# Side-chain swaps in a nanobody designed against a Streptomyces lectin domain

The target is a ricin B lectin domain-containing protein from Streptomyces.

Target sequence: MAPIIPDGDYWIRNAAFEDLYVDLSGNSTAPNTPICGWELHKGANQKWHVTTTNGVNQYVIKSAAGDAFISQSDIRIYPPQIAGQPVPLQWSIEPVGENLFRIAFVYANGVITLPSNRKGTQLNLEEWIGERNQKWLFESA

Starting nanobody, numbered sequentially: QVQLQESGGGLVQAGGSLRLSCAASGSISSKNLAGWYRQAPGKQREFVAISWEETIKYAGSVKGRFTISRDNAKNTVYLQMNSLEPEDTAVYYCNVIKGLRLYWGQGTQVTVSA

Predicted starting complex, target first:
Amino acid sequence: MAPIIPDGDYWIRNAAFEDLYVDLSGNSTAPNTPICGWELHKGANQKWHVTTTNGVNQYVIKSAAGDAFISQSDIRIYPPQIAGQPVPLQWSIEPVGENLFRIAFVYANGVITLPSNRKGTQLNLEEWIGERNQKWLFESA
Amino acid sequence: QVQLQESGGGLVQAGGSLRLSCAASGSISSKNLAGWYRQAPGKQREFVAISWEETIKYAGSVKGRFTISRDNAKNTVYLQMNSLEPEDTAVYYCNVIKGLRLYWGQGTQVTVSA
């Protein structure tokens, strides 16, 4: 079965805040580096290598800036914050509309969410409620 | 909050066995993913095994040699490691998913000598 998102490099854009893209803050690969919504500048820290795993349509998402994967921050803030980490975390990327996807944490009931339209807002992990700020477009980089 | 503590690591000869334990400070059940990862010096932390509901998965390099199990009454996860090879030398970490959050232990060193 062909993957829903082909392996490749992507700009990942929020469906609610349409000028904001998934951005590894400061082009840093240090553990716990915030992953935020930011205006597209096409730097390595906004380019994401999306790769299927041997699971059932599961993916890892690695920054083009280096060894930082989209994952959870270890910082104890609720809801959990999204940060770059050296250890891959698997995500289920699932269609939820025309060219729209959610990025789900497969072993829990949570999806990657951009909670505000302010640039620099860190992404977090919230329960799925179907709001557009939990929906993403994967644009070939 | 869940705190995880690994134990059972040590030095062992190639071909030997070790059993790692991961004690959780809070209640865990089969609905909470439990897993083992390892990190050798100079390498990234890599997947070893997971247990979630009816699903058990292993990294290809350990399949057939390692067995993940759990005792939910004791809030403990185990990794039985048989036929150990020098390439298995690493710090082994357990993790658990509870709610929306992934929790990690502090790690236990496993050293396999030739």

All structures and binding outcomes here are computational predictions, and none has been measured.

## W52→H + R101→W

In the starting design, the first reference, W52 of CDR2 rests against target Y107. R101 of CDR3 touches target P80 and hydrogen-bonds to the backbone of target S73, I75 and I77.

The predicted effect is strongly positive, and this variant becomes the reference. H52 still meets target Y107, while W101 trades the hydrogen bonds for contact with target Q72, R76, I77 and P80. Binder L33, T55 and L100 gain contacts, and Q1 and I97 lose some. A broad ring may suit this loop better than a flexible charge, although the swaps cannot be credited separately.

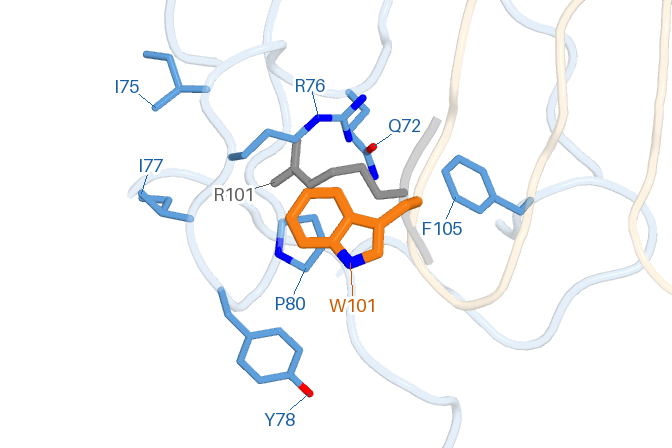
R101→W beside target Q72, R76, I77 and P80, with the old side chain gray, the new one orange and target residues blue. Here and below, any dashes link polar atoms that lie close in one sampled model; only those that persist from model to model count as bonds in the text.

## K57→I + A59→Y

Within CDR2, K57 has no consistent partner and A59 only grazes target N54.

The pair is predicted to boost binding and is carried forward. Y59 lies against target Q90 and hydrogen-bonds to it, while I57 brushes target Q58 and Y107. In the binder's framework, F47 now meets target V60 and L89, and Q44 meets target P88. Tyrosine plausibly spans a gap that alanine cannot, though isoleucine may also contribute.

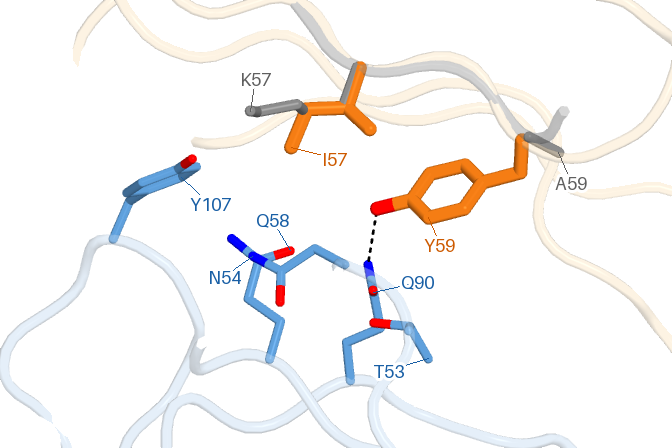
K57→I + A59→Y near target N54, Q58, Q90 and Y107.

## G99→L + L102→F

In CDR3, G99 sits at the edge of target F105. L102 contacts target L89, and its backbone hydrogen-bonds to target Q72 and R76.

Predicted binding diminishes sharply. L99 only skims target Y78. F102 reaches more target side chains, including F105 and L125, but loses the bond to R76, and binder L33 and F47 give up hydrophobic contacts. The added bulk may shift the whole nanobody.

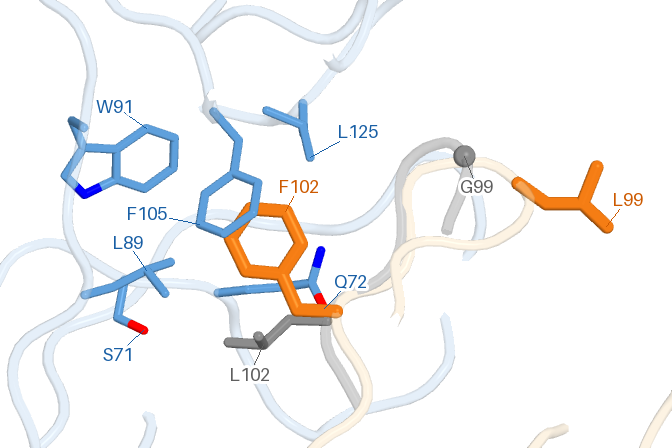
G99→L + L102→F among target Q72, L89, F105 and L125.

## I50→L + H52→L

CDR2 residue I50 lightly touches target Q58, Q90 and Y107, and H52 leans on that same tyrosine.

These swaps are predicted to be very harmful. L52 keeps the tyrosine contact and L50 remains marginal, but binder L33 parts from target Y107, and binder F47 from target V60 and L89. Altered shape may unsettle these neighbours, with either leucine responsible.

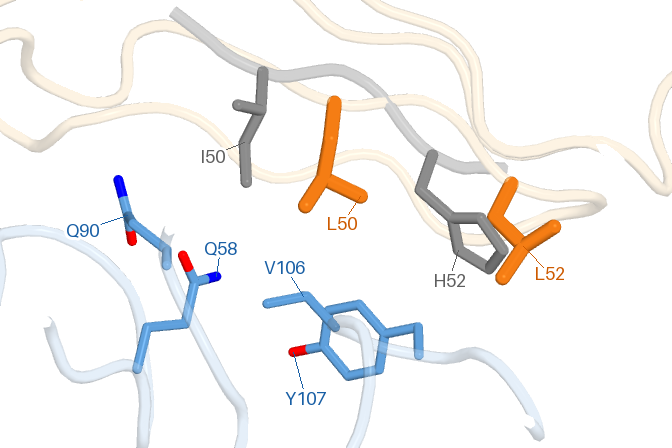
I50→L + H52→L near target Q58, Q90, V106 and Y107.

## E53→I + Y59→A

E53 in CDR2 makes no lasting contact, whereas Y59 both touches and hydrogen-bonds to target Q90.

The predicted effect is strongly negative. Neither new residue engages the target, and the framework contacts that arrived with Y59 disappear, although binder Q44 finds a hydrogen bond to target D67. Losing the tyrosine is the likelier cause, since position 53 stays out of contact throughout.

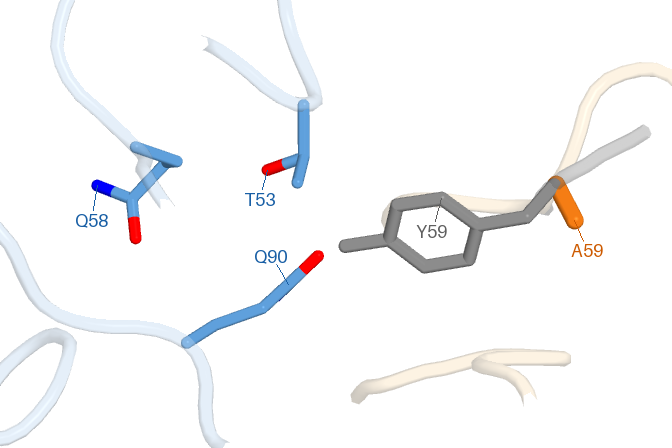
Y59→A near target T53, Q58 and Q90.

## L33→S

L33 in CDR1 lies against target V106 and Y107.

Serine is predicted to diminish binding. It hydrogen-bonds to the backbone of target V106 but gives up leucine's packing, and binder Q44 and F47 also lose contacts. A small polar group seems a poor exchange for covering this hydrophobic patch.

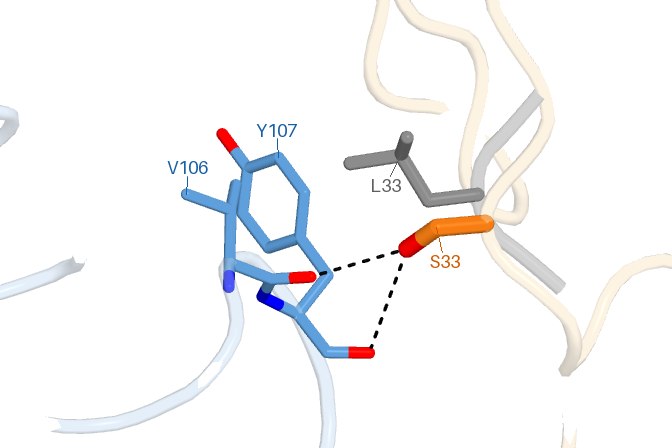
L33→S beside target V106 and Y107.

## W101→I

The ring of binder W101 covers target R76, I77 and P80.

Isoleucine brings a large predicted loss. It only grazes target Q72, R76 and P80, and the backbone bond from binder L102 to target R76 disappears. Hydrophobicity alone appears insufficient without tryptophan's broad, flat surface.

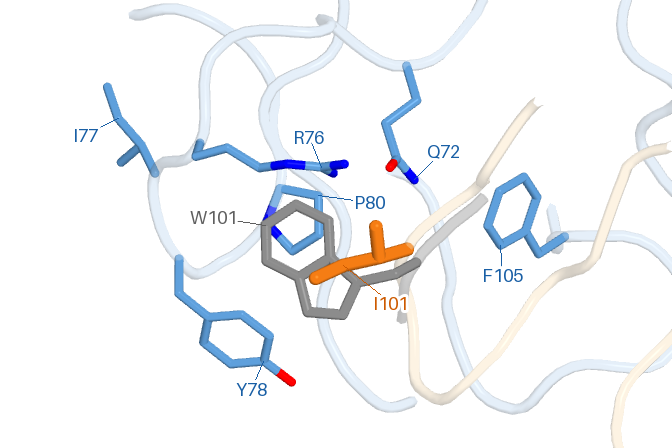
W101→I near target Q72, R76, I77 and P80.

## L100→S + L102→D

In CDR3, L100 nestles among target Y78, P80, L125, E126 and E127, and L102 meets target L89. Both leucines bond through their backbones to target Q72, and L102 also to target R76.

The combination is predicted to be severely harmful. No reliable binding geometry emerges, so new contacts cannot be assigned. Placing a hydroxyl and a charge against largely nonpolar surfaces is probably costly.

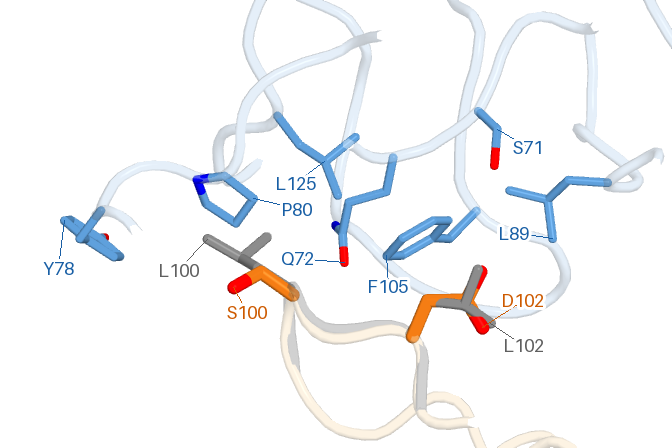
L100→S + L102→D laid onto the reference's pose, near target Q72, Y78, P80, L89 and L125.

## I50→K

Binder I50 makes only glancing contact with target Q58, Q90 and Y107.

Lysine is predicted to be helpful, and this variant becomes the reference. K50 hydrogen-bonds to target Q58 and Q90. Its long chain and terminal amine probably reach and satisfy amide groups to which isoleucine and leucine cannot offer a side-chain bond.

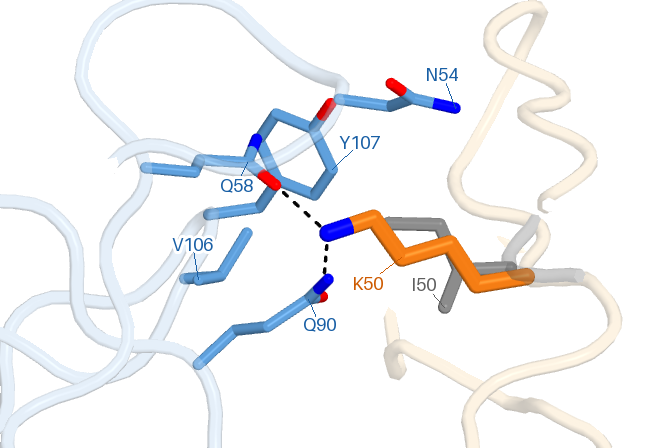
I50→K near target Q58, Q90 and Y107.

## I57→A + Y59→W

In the new reference, I57 and Y59 both rest on target N54, and Y59 retains its contact and hydrogen bond with target Q90.

The predicted effect is negative. A57 and W59 merely brush target N54, and the link from position 59 to target Q90 is gone. Alanine may be too short, and tryptophan may be unable to reproduce the placement of tyrosine's hydroxyl.

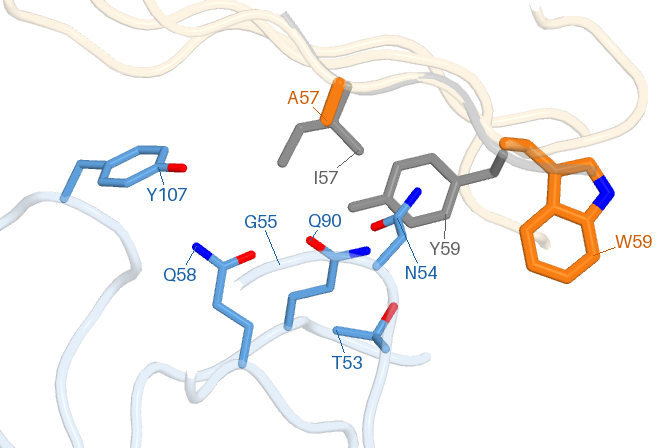
I57→A + Y59→W near target N54, Q58 and Q90.

## L102→Y

Binder L102 sets its side chain against target L89 and its backbone against target Q72 and R76.

Predicted binding falls steeply. Yet Y102 preserves these interactions and adds target F105, while binder W101 picks up target Q72. The contacts do not explain the loss, though an aromatic ring may fit poorly here, as the phenylalanine variant also suggests.

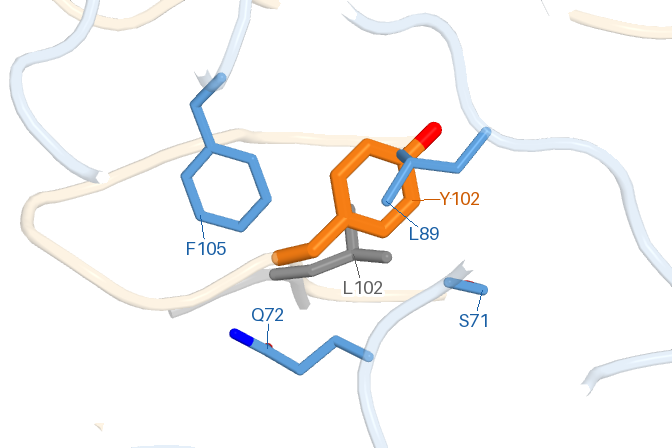
L102→Y among target S71, Q72, L89 and F105.

## Y59→L + L102→K

Binder Y59 engages target N54 and Q90, while L102 adjoins target L89.

Together the swaps are predicted to diminish binding greatly, and the nanobody's placement becomes uncertain. Leucine cannot supply tyrosine's hydrogen bond, and lysine brings a charge to a nonpolar spot. Either could account for the result.

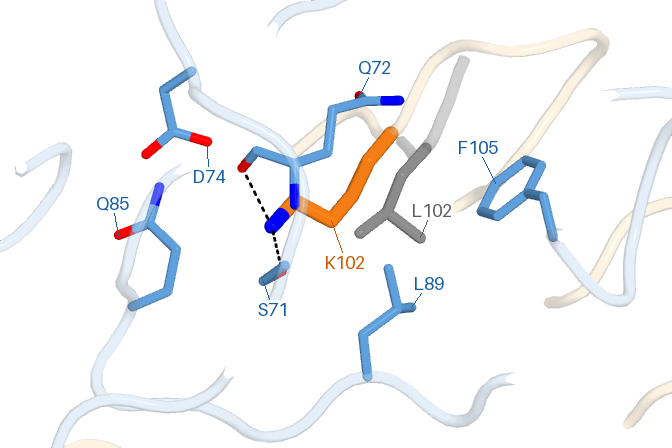
L102→K near target Q72, D74, L89 and F105.

## W101→Q

Binder W101 spreads across the target loop carrying R76, I77 and P80.

With glutamine, the predicted effect is strongly negative, and no dependable pose remains. A flexible amide presumably cannot replace the ring's surface, in keeping with the isoleucine result.

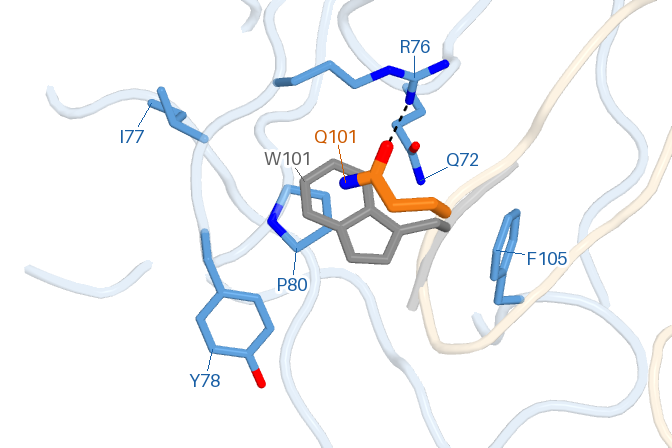
W101→Q near target Q72, R76, I77 and P80.

## I97→L + W101→P

In CDR3, I97 contacts target F105, and W101 contacts target R76, I77 and P80.

This variant is predicted to be highly harmful, leaving the complex poorly defined. Proline removes the ring and constrains the backbone, which could be cause enough, so little can be concluded about leucine at 97.

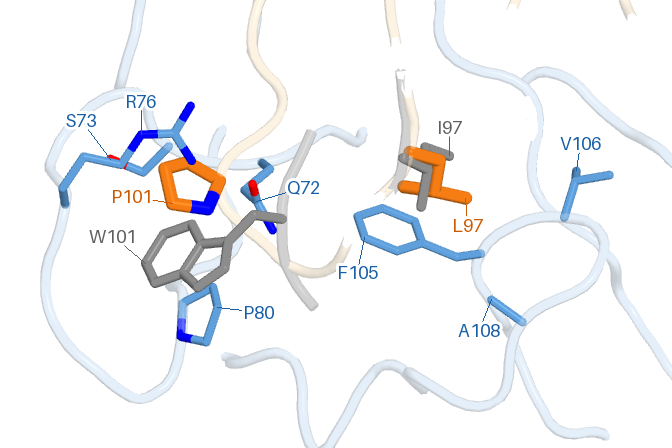
I97→L + W101→P laid onto the reference's pose, near target Q72, R76, P80 and F105.

## L102→H

Binder L102 pairs nonpolar contact at target L89 with backbone bonds to target Q72 and R76.

Histidine is predicted to diminish binding substantially, and no trustworthy pose is found. Its rigid, polar ring probably matches this site less well than leucine's branched hydrocarbon.

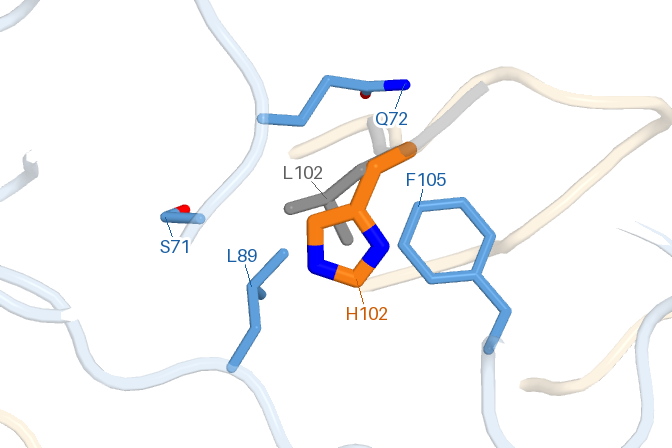
L102→H among target S71, Q72, L89 and F105.

## I97→P + Y103→W

Binder I97 rests on target F105, and Y103, also in CDR3, just reaches target R76.

A large negative effect is predicted. P97 meets target Y107 instead, W103 settles against target R76, and binder L102 gains contacts. However, binder L100 leaves target Y78 and E126, and binder L33 leaves target V106. The pattern suggests a reshaped CDR3, perhaps caused by proline.

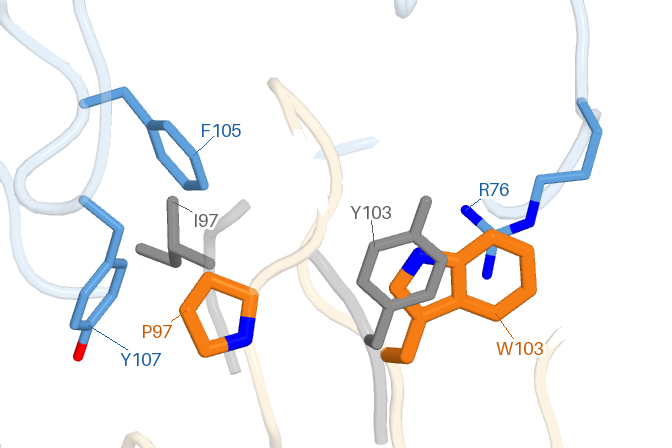
I97→P + Y103→W near target R76, F105 and Y107.

## Y59→T + W101→R

Binder Y59 holds target N54 and Q90, while W101 lies over target R76, I77 and P80.

The pair is predicted to be very harmful and yields no convincing pose. Threonine is probably too short to reach target Q90. Arginine formed hydrogen bonds in the starting design, so it can occupy position 101, but restoring it sacrifices the ring's packing.

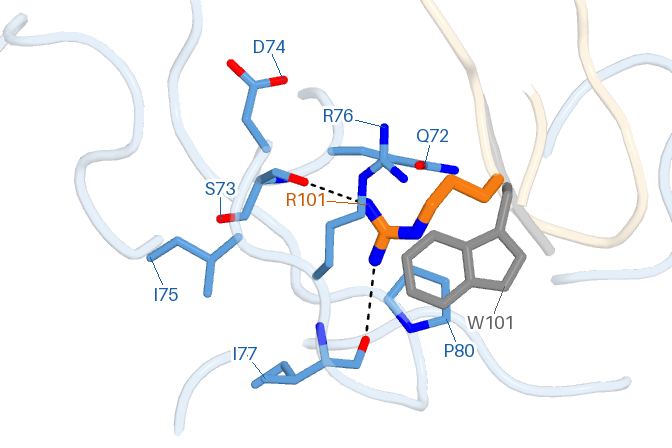
W101→R near target S73, I75, R76, I77 and P80.

## Y59→A + L102→P

Binder Y59 hydrogen-bonds to target Q90, and the backbone of L102 to target Q72 and R76.

Predicted binding drops heavily, with no well-defined complex. Alanine removes tyrosine's reach, and proline lacks the backbone NH that may take part in the bonding at 102. Their separate effects are unresolved.

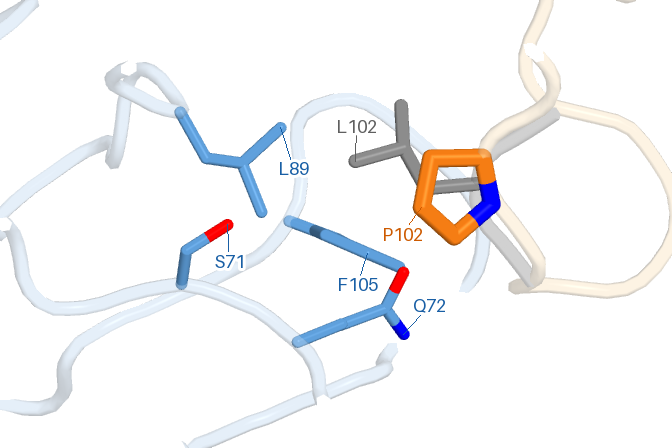
L102→P among target S71, Q72, L89 and F105.

## The resulting design

The best design carries I50→K + W52→H + K57→I + A59→Y + R101→W. It is predicted to bind far better than the starting nanobody, with a confidently modelled interface.

Final sequence: QVQLQESGGGLVQAGGSLRLSCAASGSISSKNLAGWYRQAPGKQREFVAKSHEETIIYYGSVKGRFTISRDNAKNTVYLQMNSLEPEDTAVYYCNVIKGLWLYWGQGTQVTVSA

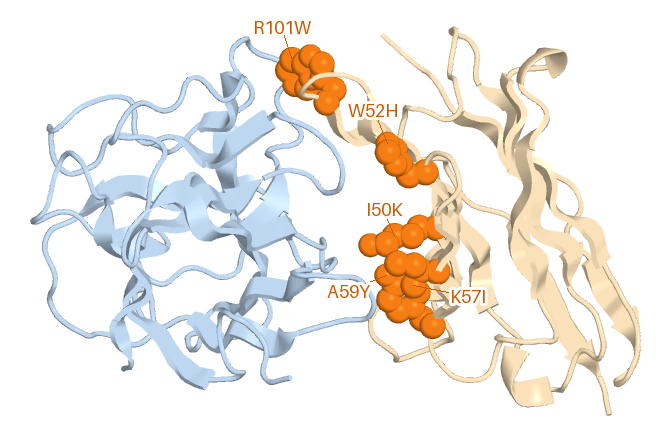
The whole final complex, with the target pale blue, the binder pale orange and side chains that differ from the start as orange spheres.

## What the target favors

In CDR3, the predictions favor a broad aromatic, W101, over target R76, I77 and P80, flanked by leucines whose backbones bond to target Q72. Binder L100 lies near target Y78, P80 and L125, and L102 against target L89. Single swaps support W101 and L102 directly, whereas L100 changes only in combination.

In CDR2, they favor long side chains with hydrogen-bonding tips: K50 for target Q58 and Q90 and, on evidence from paired swaps, Y59 for target Q90, with I57 alongside at target N54. Target V106 and Y107 prefer hydrophobic cover from binder L33, with H52 also against Y107. Binder I97 meets target F105, and framework residues Y37, Q44, R45, F47 and W104 extend the interface around target V87 to Q90.

The predictions disfavor smaller or polar replacements at binder positions 33 and 101, and rings at 102. Variants with charges at 102, prolines in CDR3 or replacements for Y59 also fare poorly, though always with another swap present. Added contacts do not ensure better predicted binding, and variants that disturb the neighbouring CDR1 and framework packing tend to lose ground.